Engineer: The starting design is a nanobody against bL21, a protein of the large ribosomal subunit.

Target sequence: MYAIVRSGGRQHKVAVGDVLEIDKVAAEAGSELRLQPLLLVDGESVTSDLDSLSKVSVTAEVIAETKGPKIRILKFKNKTGYRKRQGHRQRHTQVKVTGIES

Starting nanobody: QVQLVESGGGLVQAGGSLRLSCAASGRTISNYDMAWFRQAPGKEREFVAAVLREGIEAYADSVKGRFTISRDNAKNTVFLQMNSLKPEDTAVYYCAAARRPSRYDSEESYDYWGQGTQVTVSS

Co-folded model of the target and the binder:
Amino acid sequence: MYAIVRSGGRQHKVAVGDVLEIDKVAAEAGSELRLQPLLLVDGESVTSDLDSLSKVSVTAEVIAETKGPKIRILKFKNKTGYRKRQGHRQRHTQVKVTGIES
Amino acid sequence: QVQLVESGGGLVQAGGSLRLSCAASGRTISNYDMAWFRQAPGKEREFVAAVLREGIEAYADSVKGRFTISRDNAKNTVFLQMNSLKPEDTAVYYCAAARRPSRYDSEESYDYWGQGTQVTVSS
């Protein structure tokens, strides 16, 4: 059994025990979050309608905050005022799926 | 500016259910984190539940499994379904909205607040 969940414009295939990175959520490690399913697959059964999916619960526990790859906006030394340099790494929250229930 | 108006509160016996609504106006809530807080007499306001703009939900331990938060962006409305109510759930319930992501369980994260709706659970 697995679900498809959406975060940050991406879709993730998840099963219980899976670890994934979602867009940053300001939560302490150990916090429980419920992710929104787009699709549930349970053997031969596929659930995709909104009413049935509203009864599906995908639970995940926060593990840690992580940083994605650094996005290079400009290759230059660290300076201010003359060459604006923006080192940006998208922040993510690492979570472990603890349950998928319908 | 976002204006929030709660409704659906009332008196209910322990074990009963209520559904709170929070109607938003001024702006669509599609890009806001939305939450419910509650305040019992003589106590500090405490976090109940949040639904983030991407649909992630979080709950206080005391309500987990009994309460369900949801949003309907088309109706610009947030709901709190409260089941298996206990006398300890008696409080004024407030709807809140945050324009920027922050700690979902901290009242300081929320920019806009409703006036509240009273929920009273009798034993």

How does it sit?

Analyst: Numbering each chain sequentially, CDR2 residues Leu52, Glu54, Ile56 and Glu57 meet target Val25, Gly8, Leu33, Leu35 and Arg34, with Glu57 pairing backbone to backbone with Arg34. In CDR3, Arg103 and Tyr104 cover the target loop from Val25 to Glu28. Framework Lys64 forms a salt bridge with target Glu32. All structures and effects here come from computational prediction, with none confirmed by experiment.

Engineer: The opening replacement is Y104F. What happens?

Analyst: Tyr104 rests against target Val25, Ala27 and Leu33. The replacement is predicted to improve binding and becomes the current lead. Phe104 contacts target Ala27, Ser31 and Leu33, and its backbone hydrogen-bonds to that of Ala26. This largely nonpolar patch probably prefers a ring without a hydroxyl.

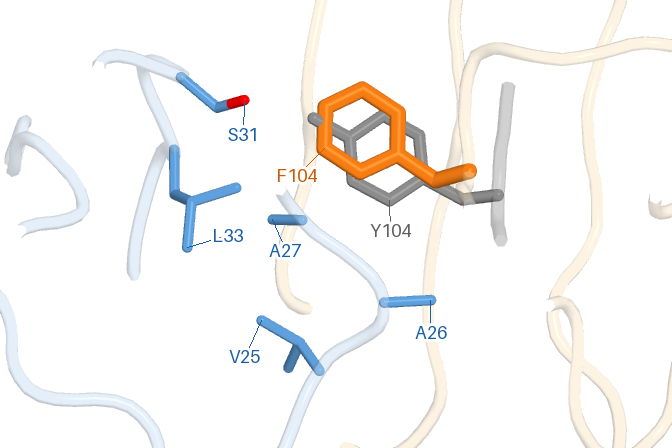
Y104F beside target Val25, Ala26, Ala27, Ser31 and Leu33, with the old side chain gray, the new one orange and target residues blue. Here and below, any dashes link polar atoms that lie close in one sampled model; some don't hold up in repeat predictions, and the text doesn't count them.

Engineer: What about G55F in CDR2?

Analyst: The backbone of Gly55 hydrogen-bonds to target Gln36. Phenylalanine is predicted to impair binding, so glycine stays. The ring lies against Gln36, but positions 55 and 57 both lose their hydrogen bonds to it, apparently a poor trade.

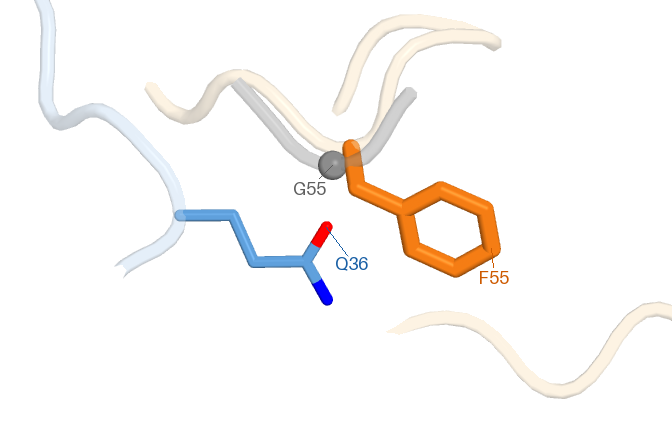
G55F with target Gln36.

Engineer: And E54Q?

Analyst: Glu54 touches target Ser7, hydrogen-bonds to the Gly8 backbone and sits near the like charge of Asp23. Predicted binding is about unchanged, and the current lead stands. Gln54 only grazes target Gly8 and Gln36, and binder Glu57 loses its Gln36 bond. Lost contacts may cancel the relief from repulsion.

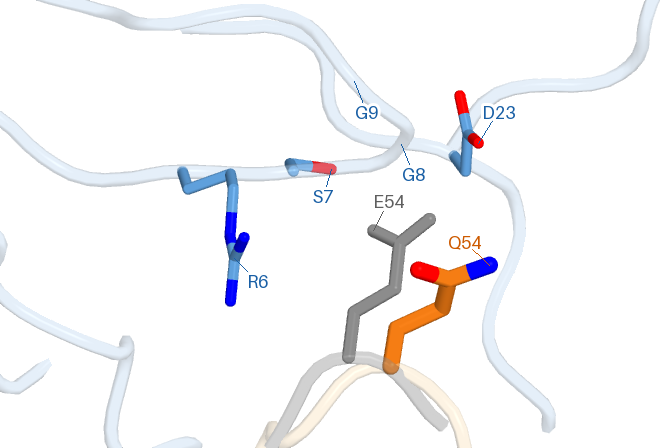
E54Q with target Arg6, Ser7, Gly8, Gly9 and Asp23.

Engineer: How do S102G and F104W fare together?

Analyst: Ser102 brushes target Ala26, while Phe104 contacts Ala26, Ala27, Ser31 and Leu33. The pair is predicted to impair binding severely and is dropped. No reliable pose emerges. Tryptophan might be too bulky, or glycine might loosen CDR3, but the effects cannot be separated.

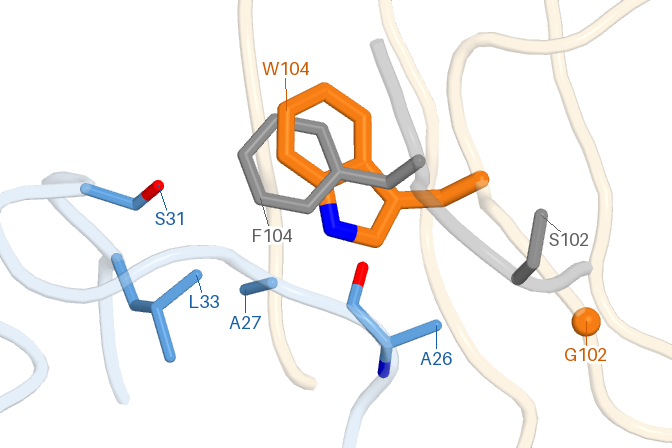
F104W and S102G with target Ala26, Ala27, Ser31 and Leu33.

Engineer: The next round combines I56N and R103V.

Analyst: Ile56 lies against target Leu33 and Leu35, and Arg103 forms a salt bridge with target Glu28. These replacements are predicted to impair binding heavily, and neither is kept. The nanobody's placement becomes uncertain. Losing the hydrophobic contact, the polar partner for Glu28, or both could be responsible.

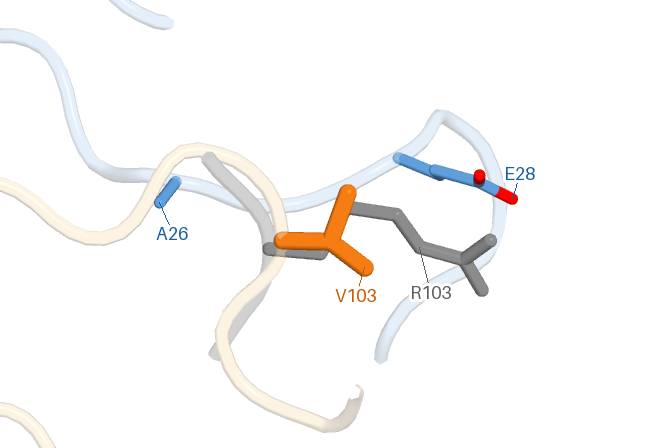
R103V laid onto the earlier design's pose, with target Ala26 and Glu28.

Engineer: What does L52F do?

Analyst: Leu52 touches target Val25. Phenylalanine is predicted to improve binding and joins the current lead. The larger ring reaches both Val25 and target Leu33, which binder Phe104 gives up, while binder Pro101 gains contact with target Ala26. It likely fills the hydrophobic space more fully.

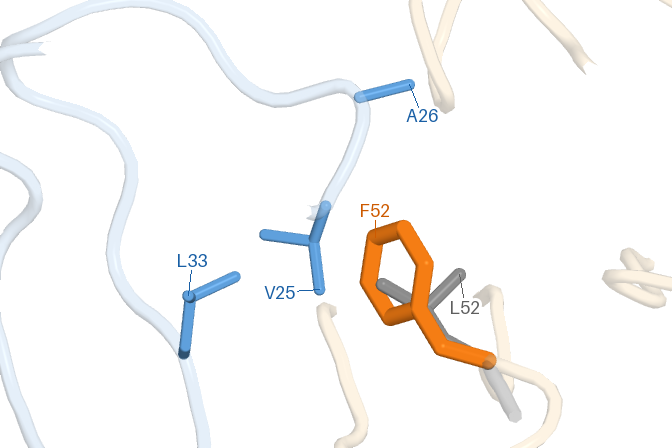
L52F with target Val25, Ala26 and Leu33.

Engineer: And E57D, which keeps the charge?

Analyst: Glu57 engages target Arg34 through backbone pairing, packing and a salt bridge, and hydrogen-bonds to target Gln36. Aspartate is predicted to impair binding sharply, so glutamate remains. There is no dependable pose to inspect. One methylene shorter, aspartate may fall short of those partners, and it generally suits strand pairing less well.

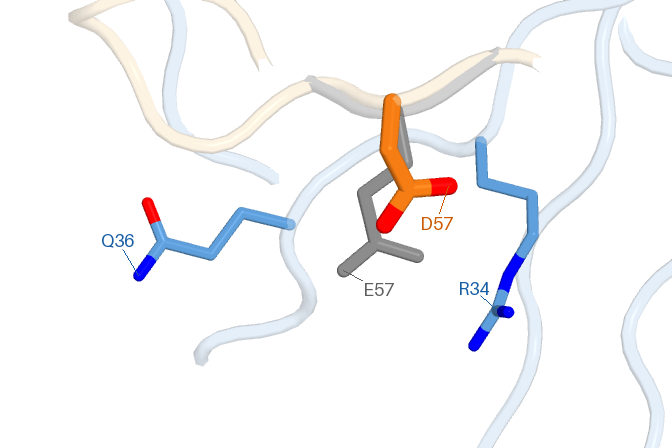
E57D with target Arg34 and Gln36.

Engineer: What about R103I?

Analyst: Arg103 lies along target Glu28, pairing with its charge. Isoleucine is predicted to impair binding greatly and is discarded. The model again finds no convincing placement. A branched, nonpolar side chain probably suits this acidic spot poorly, which would also fit the round containing valine.

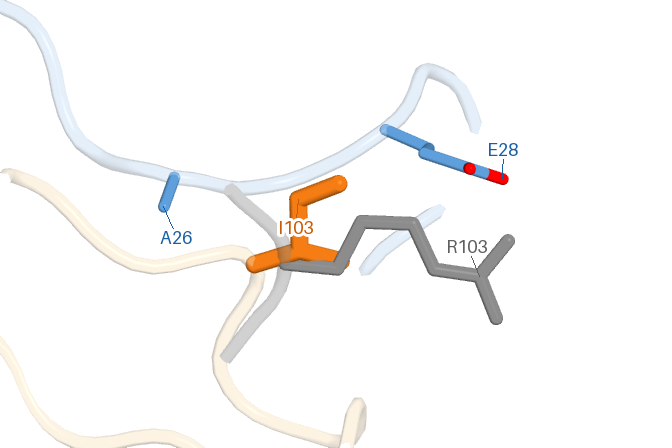
R103I laid onto the earlier design's pose, with target Ala26 and Glu28.

Engineer: Now G55H with Y59W, both in CDR2.

Analyst: Gly55 has its backbone bond to target Gln36, and binder Tyr59 skims target Arg34. The combination is predicted to impair binding and is set aside. His55 leans on Gln36, Trp59 on Arg34, and binder Glu54 on target Ser7, but both hydrogen bonds to Gln36 vanish. That echoes G55F, though the tryptophan may also contribute.

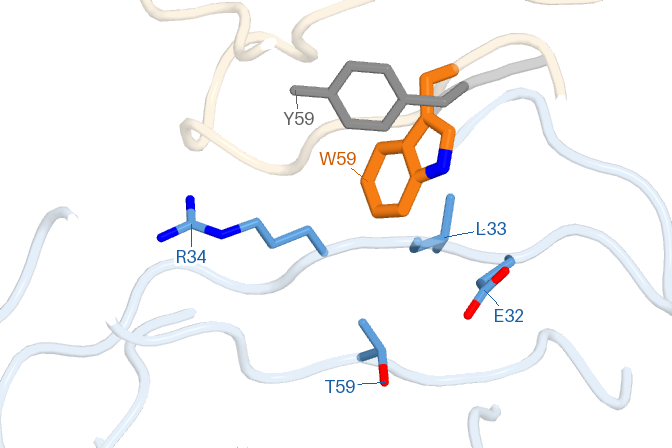
Y59W with target Glu32, Leu33, Arg34 and Thr59.

Engineer: What happens when E54Q is paired with R103Q?

Analyst: Glu54 bonds to the target Gly8 backbone and presses against acidic Asp23, while Arg103 bridges to target Glu28. Together they are predicted to improve binding, and both enter the current lead. Gln54 hydrogen-bonds to the backbone of target Asp23 and Lys24. Gln103 contacts target Ala27 and Glu28, bonding to the latter's backbone. These bonds and reduced repulsion may outweigh losing the salt bridge and both Gln36 bonds, but the credit belongs to the pair.

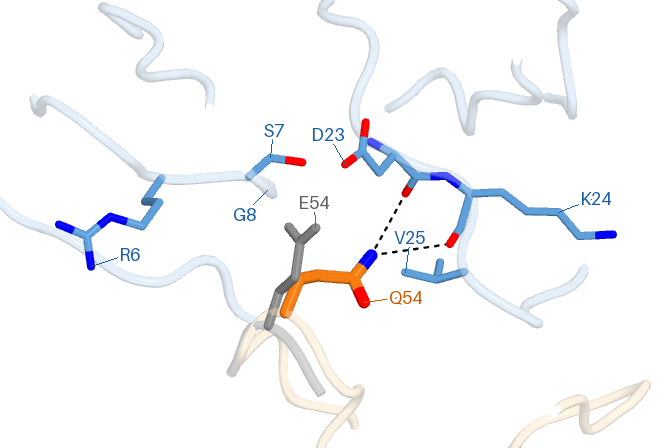
E54Q with target Arg6, Ser7, Gly8, Asp23, Lys24 and Val25.

Engineer: How does F104L fare?

Analyst: Phe104 sits on target Ala27 and Ser31, with its backbone bond to Ala26. Leucine is predicted to impair binding by a wide margin, so phenylalanine stays. Leu104 keeps the bond and touches Ala26 and Ala27, but misses Ser31. Binder Lys64 gains packing on target Glu32, yet Phe52 loses target Leu33, and Gln103 loses Ala27 and its Glu28 hydrogen bond. The ring seems to support its neighbors.

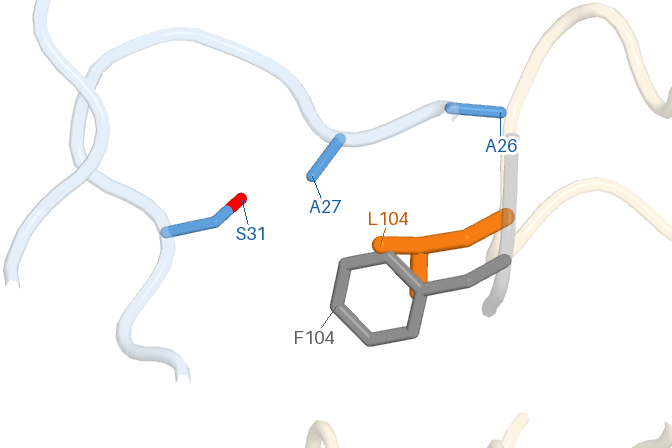
F104L with target Ala26, Ala27 and Ser31.

Engineer: And F52P together with Y59K?

Analyst: Phe52 covers target Val25, Ala26 and Leu33, while Tyr59 just reaches target Arg34. This round is predicted to impair binding drastically and is not carried forward. No trustworthy pose results. Proline removes the ring and could distort CDR2, while lysine puts positive charge near Arg34. Either might be the cause.

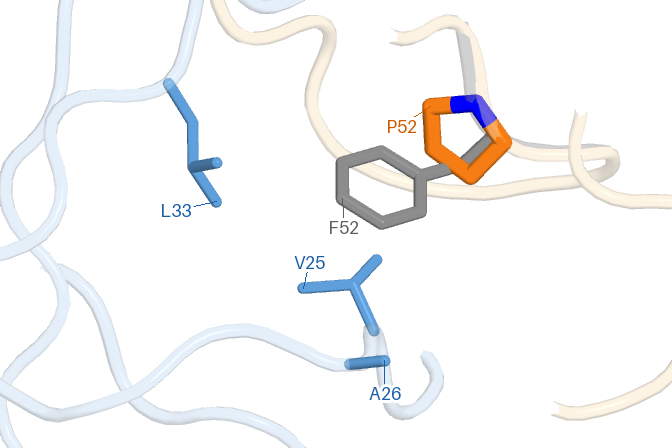
F52P laid onto the earlier design's pose, with target Val25, Ala26 and Leu33.

Engineer: What if Q103R restores the arginine?

Analyst: Gln103 touches target Ala27 and Glu28 and bonds to the Glu28 backbone. Predicted binding stays about level, and the current lead keeps glutamine. Arginine recovers the salt bridge in place of the backbone bond and Ala27 contact, while binder Phe52 loses target Ala26. Either long polar side chain appears to serve, so R103Q alone is unlikely to explain the earlier gain.

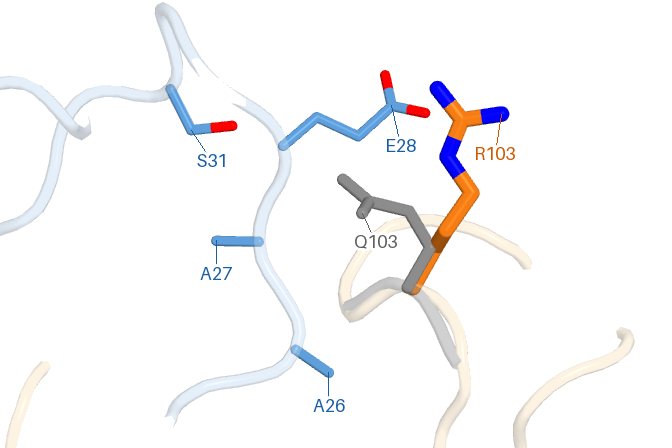
Q103R with target Ala26, Ala27, Glu28 and Ser31.

Engineer: G55F comes up again on the current lead. What does it do here?

Analyst: Gly55 now makes only faint contact with target Gln36. The replacement is predicted to improve binding and is kept. Phe55 rests on target Arg6, and binder Gln54 gains a backbone-to-backbone bond with target Gly8. Aromatic rings pack well against arginine, and with the Gln36 bonds already gone, this one probably has less to disrupt than before.

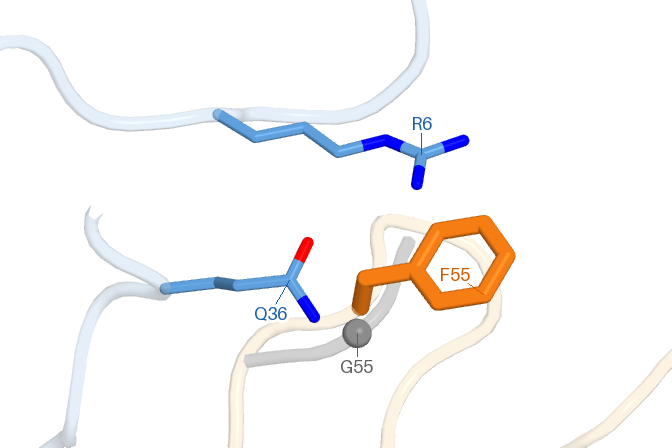
G55F with target Arg6 and Gln36.

Engineer: What about E57L with F104M?

Analyst: Glu57 holds target Arg34 by backbone pairing, packing and charge, and Phe104 contacts target Ala26, Ala27 and Ser31. The two are predicted to impair binding, leaving the current lead in place. Leu57 retains the pairing and packing without the salt bridge. Met104 behaves like leucine, missing Ser31 while binder Phe52 and Gln103 shed the same contacts. Both replacements could contribute.

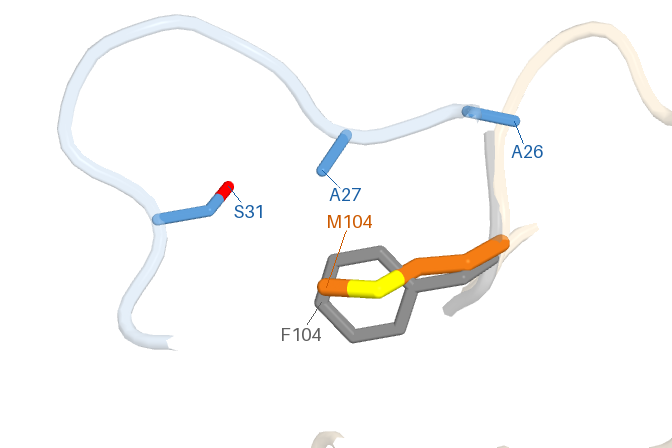
F104M with target Ala26, Ala27 and Ser31.

Engineer: And F104L, now that Phe55 is present?

Analyst: Phe104 still lies on target Ala27 and Ser31 and bonds to Ala26. Leucine is again predicted to impair binding, though less steeply, and is not adopted. It touches Ala26 and Ala27 but not Ser31, and the same losses recur at binder Phe52 and Gln103. Hydrophobicity alone seems insufficient here.

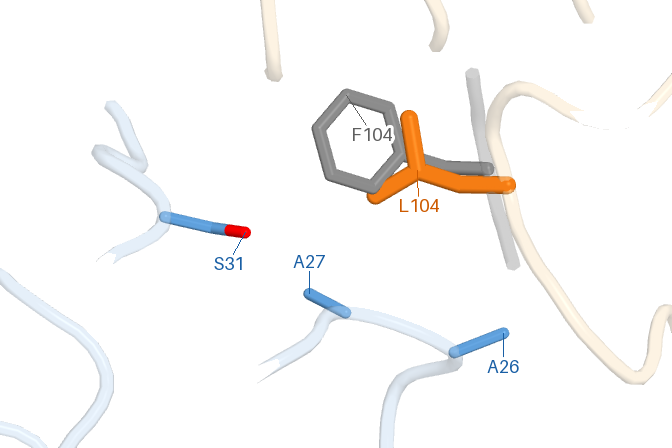
F104L with target Ala26, Ala27 and Ser31.

Engineer: What does F52Y do?

Analyst: Phe52 spans target Val25, Ala26 and Leu33. Adding the hydroxyl is predicted to impair binding, so phenylalanine remains. Tyr52 hydrogen-bonds to the Ala26 backbone but leaves Leu33. Binder Pro101 also loses Ala26, and Gln103 loses target Ala27. The new bond apparently cannot repay the lost packing.

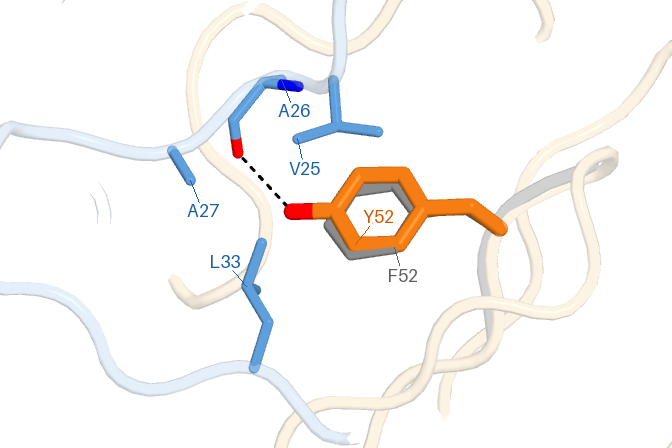
F52Y with target Val25, Ala26, Ala27 and Leu33.

Engineer: Which design comes out best overall?

Analyst: The one carrying L52F, E54Q, G55F, R103Q and Y104F. It is predicted to bind far better than the start, with a confidently modelled interface.

Its sequence: QVQLVESGGGLVQAGGSLRLSCAASGRTISNYDMAWFRQAPGKEREFVAAVFRQFIEAYADSVKGRFTISRDNAKNTVFLQMNSLKPEDTAVYYCAAARRPSQFDSEESYDYWGQGTQVTVSS

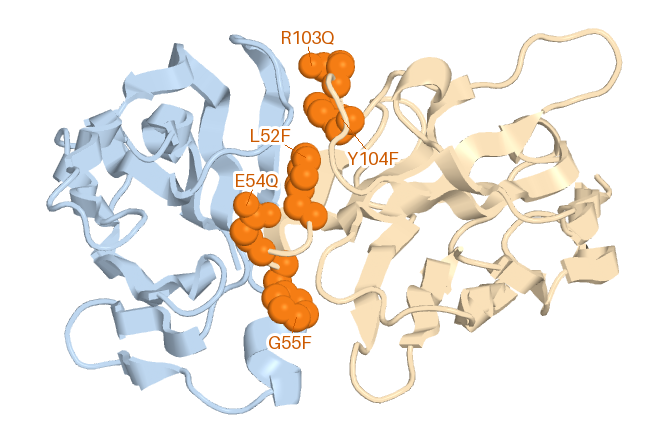
The whole final complex, with the target pale blue, the binder pale orange and side chains that differ from the start as orange spheres.

Engineer: So what does this target want from a binder?

Analyst: The predictions favor hydrophobic cover for the target's Val25 to Leu33 region: phenylalanine at binder positions 52 and 104, with Ile56 against target Ile22, Leu33 and Leu35, and Pro101 on Ala26. Backbone bonds tie binder positions 54, 57 and 104 to target Gly8, Arg34 and Ala26, while binder Glu57 and Lys64 form salt bridges with target Arg34 and Glu32.

They also favor a long polar side chain, glutamine or arginine, at binder position 103 beside target Glu28. Neutral Gln54 suits the area near target Asp23, though it helps only in combination. Phe55 on target Arg6 is favored once the Gln36 hydrogen bonds are no longer there to lose.

The predictions argue against tyrosine at 52 or 104, leucine at 104, aspartate at 57 and branched nonpolar side chains at 103.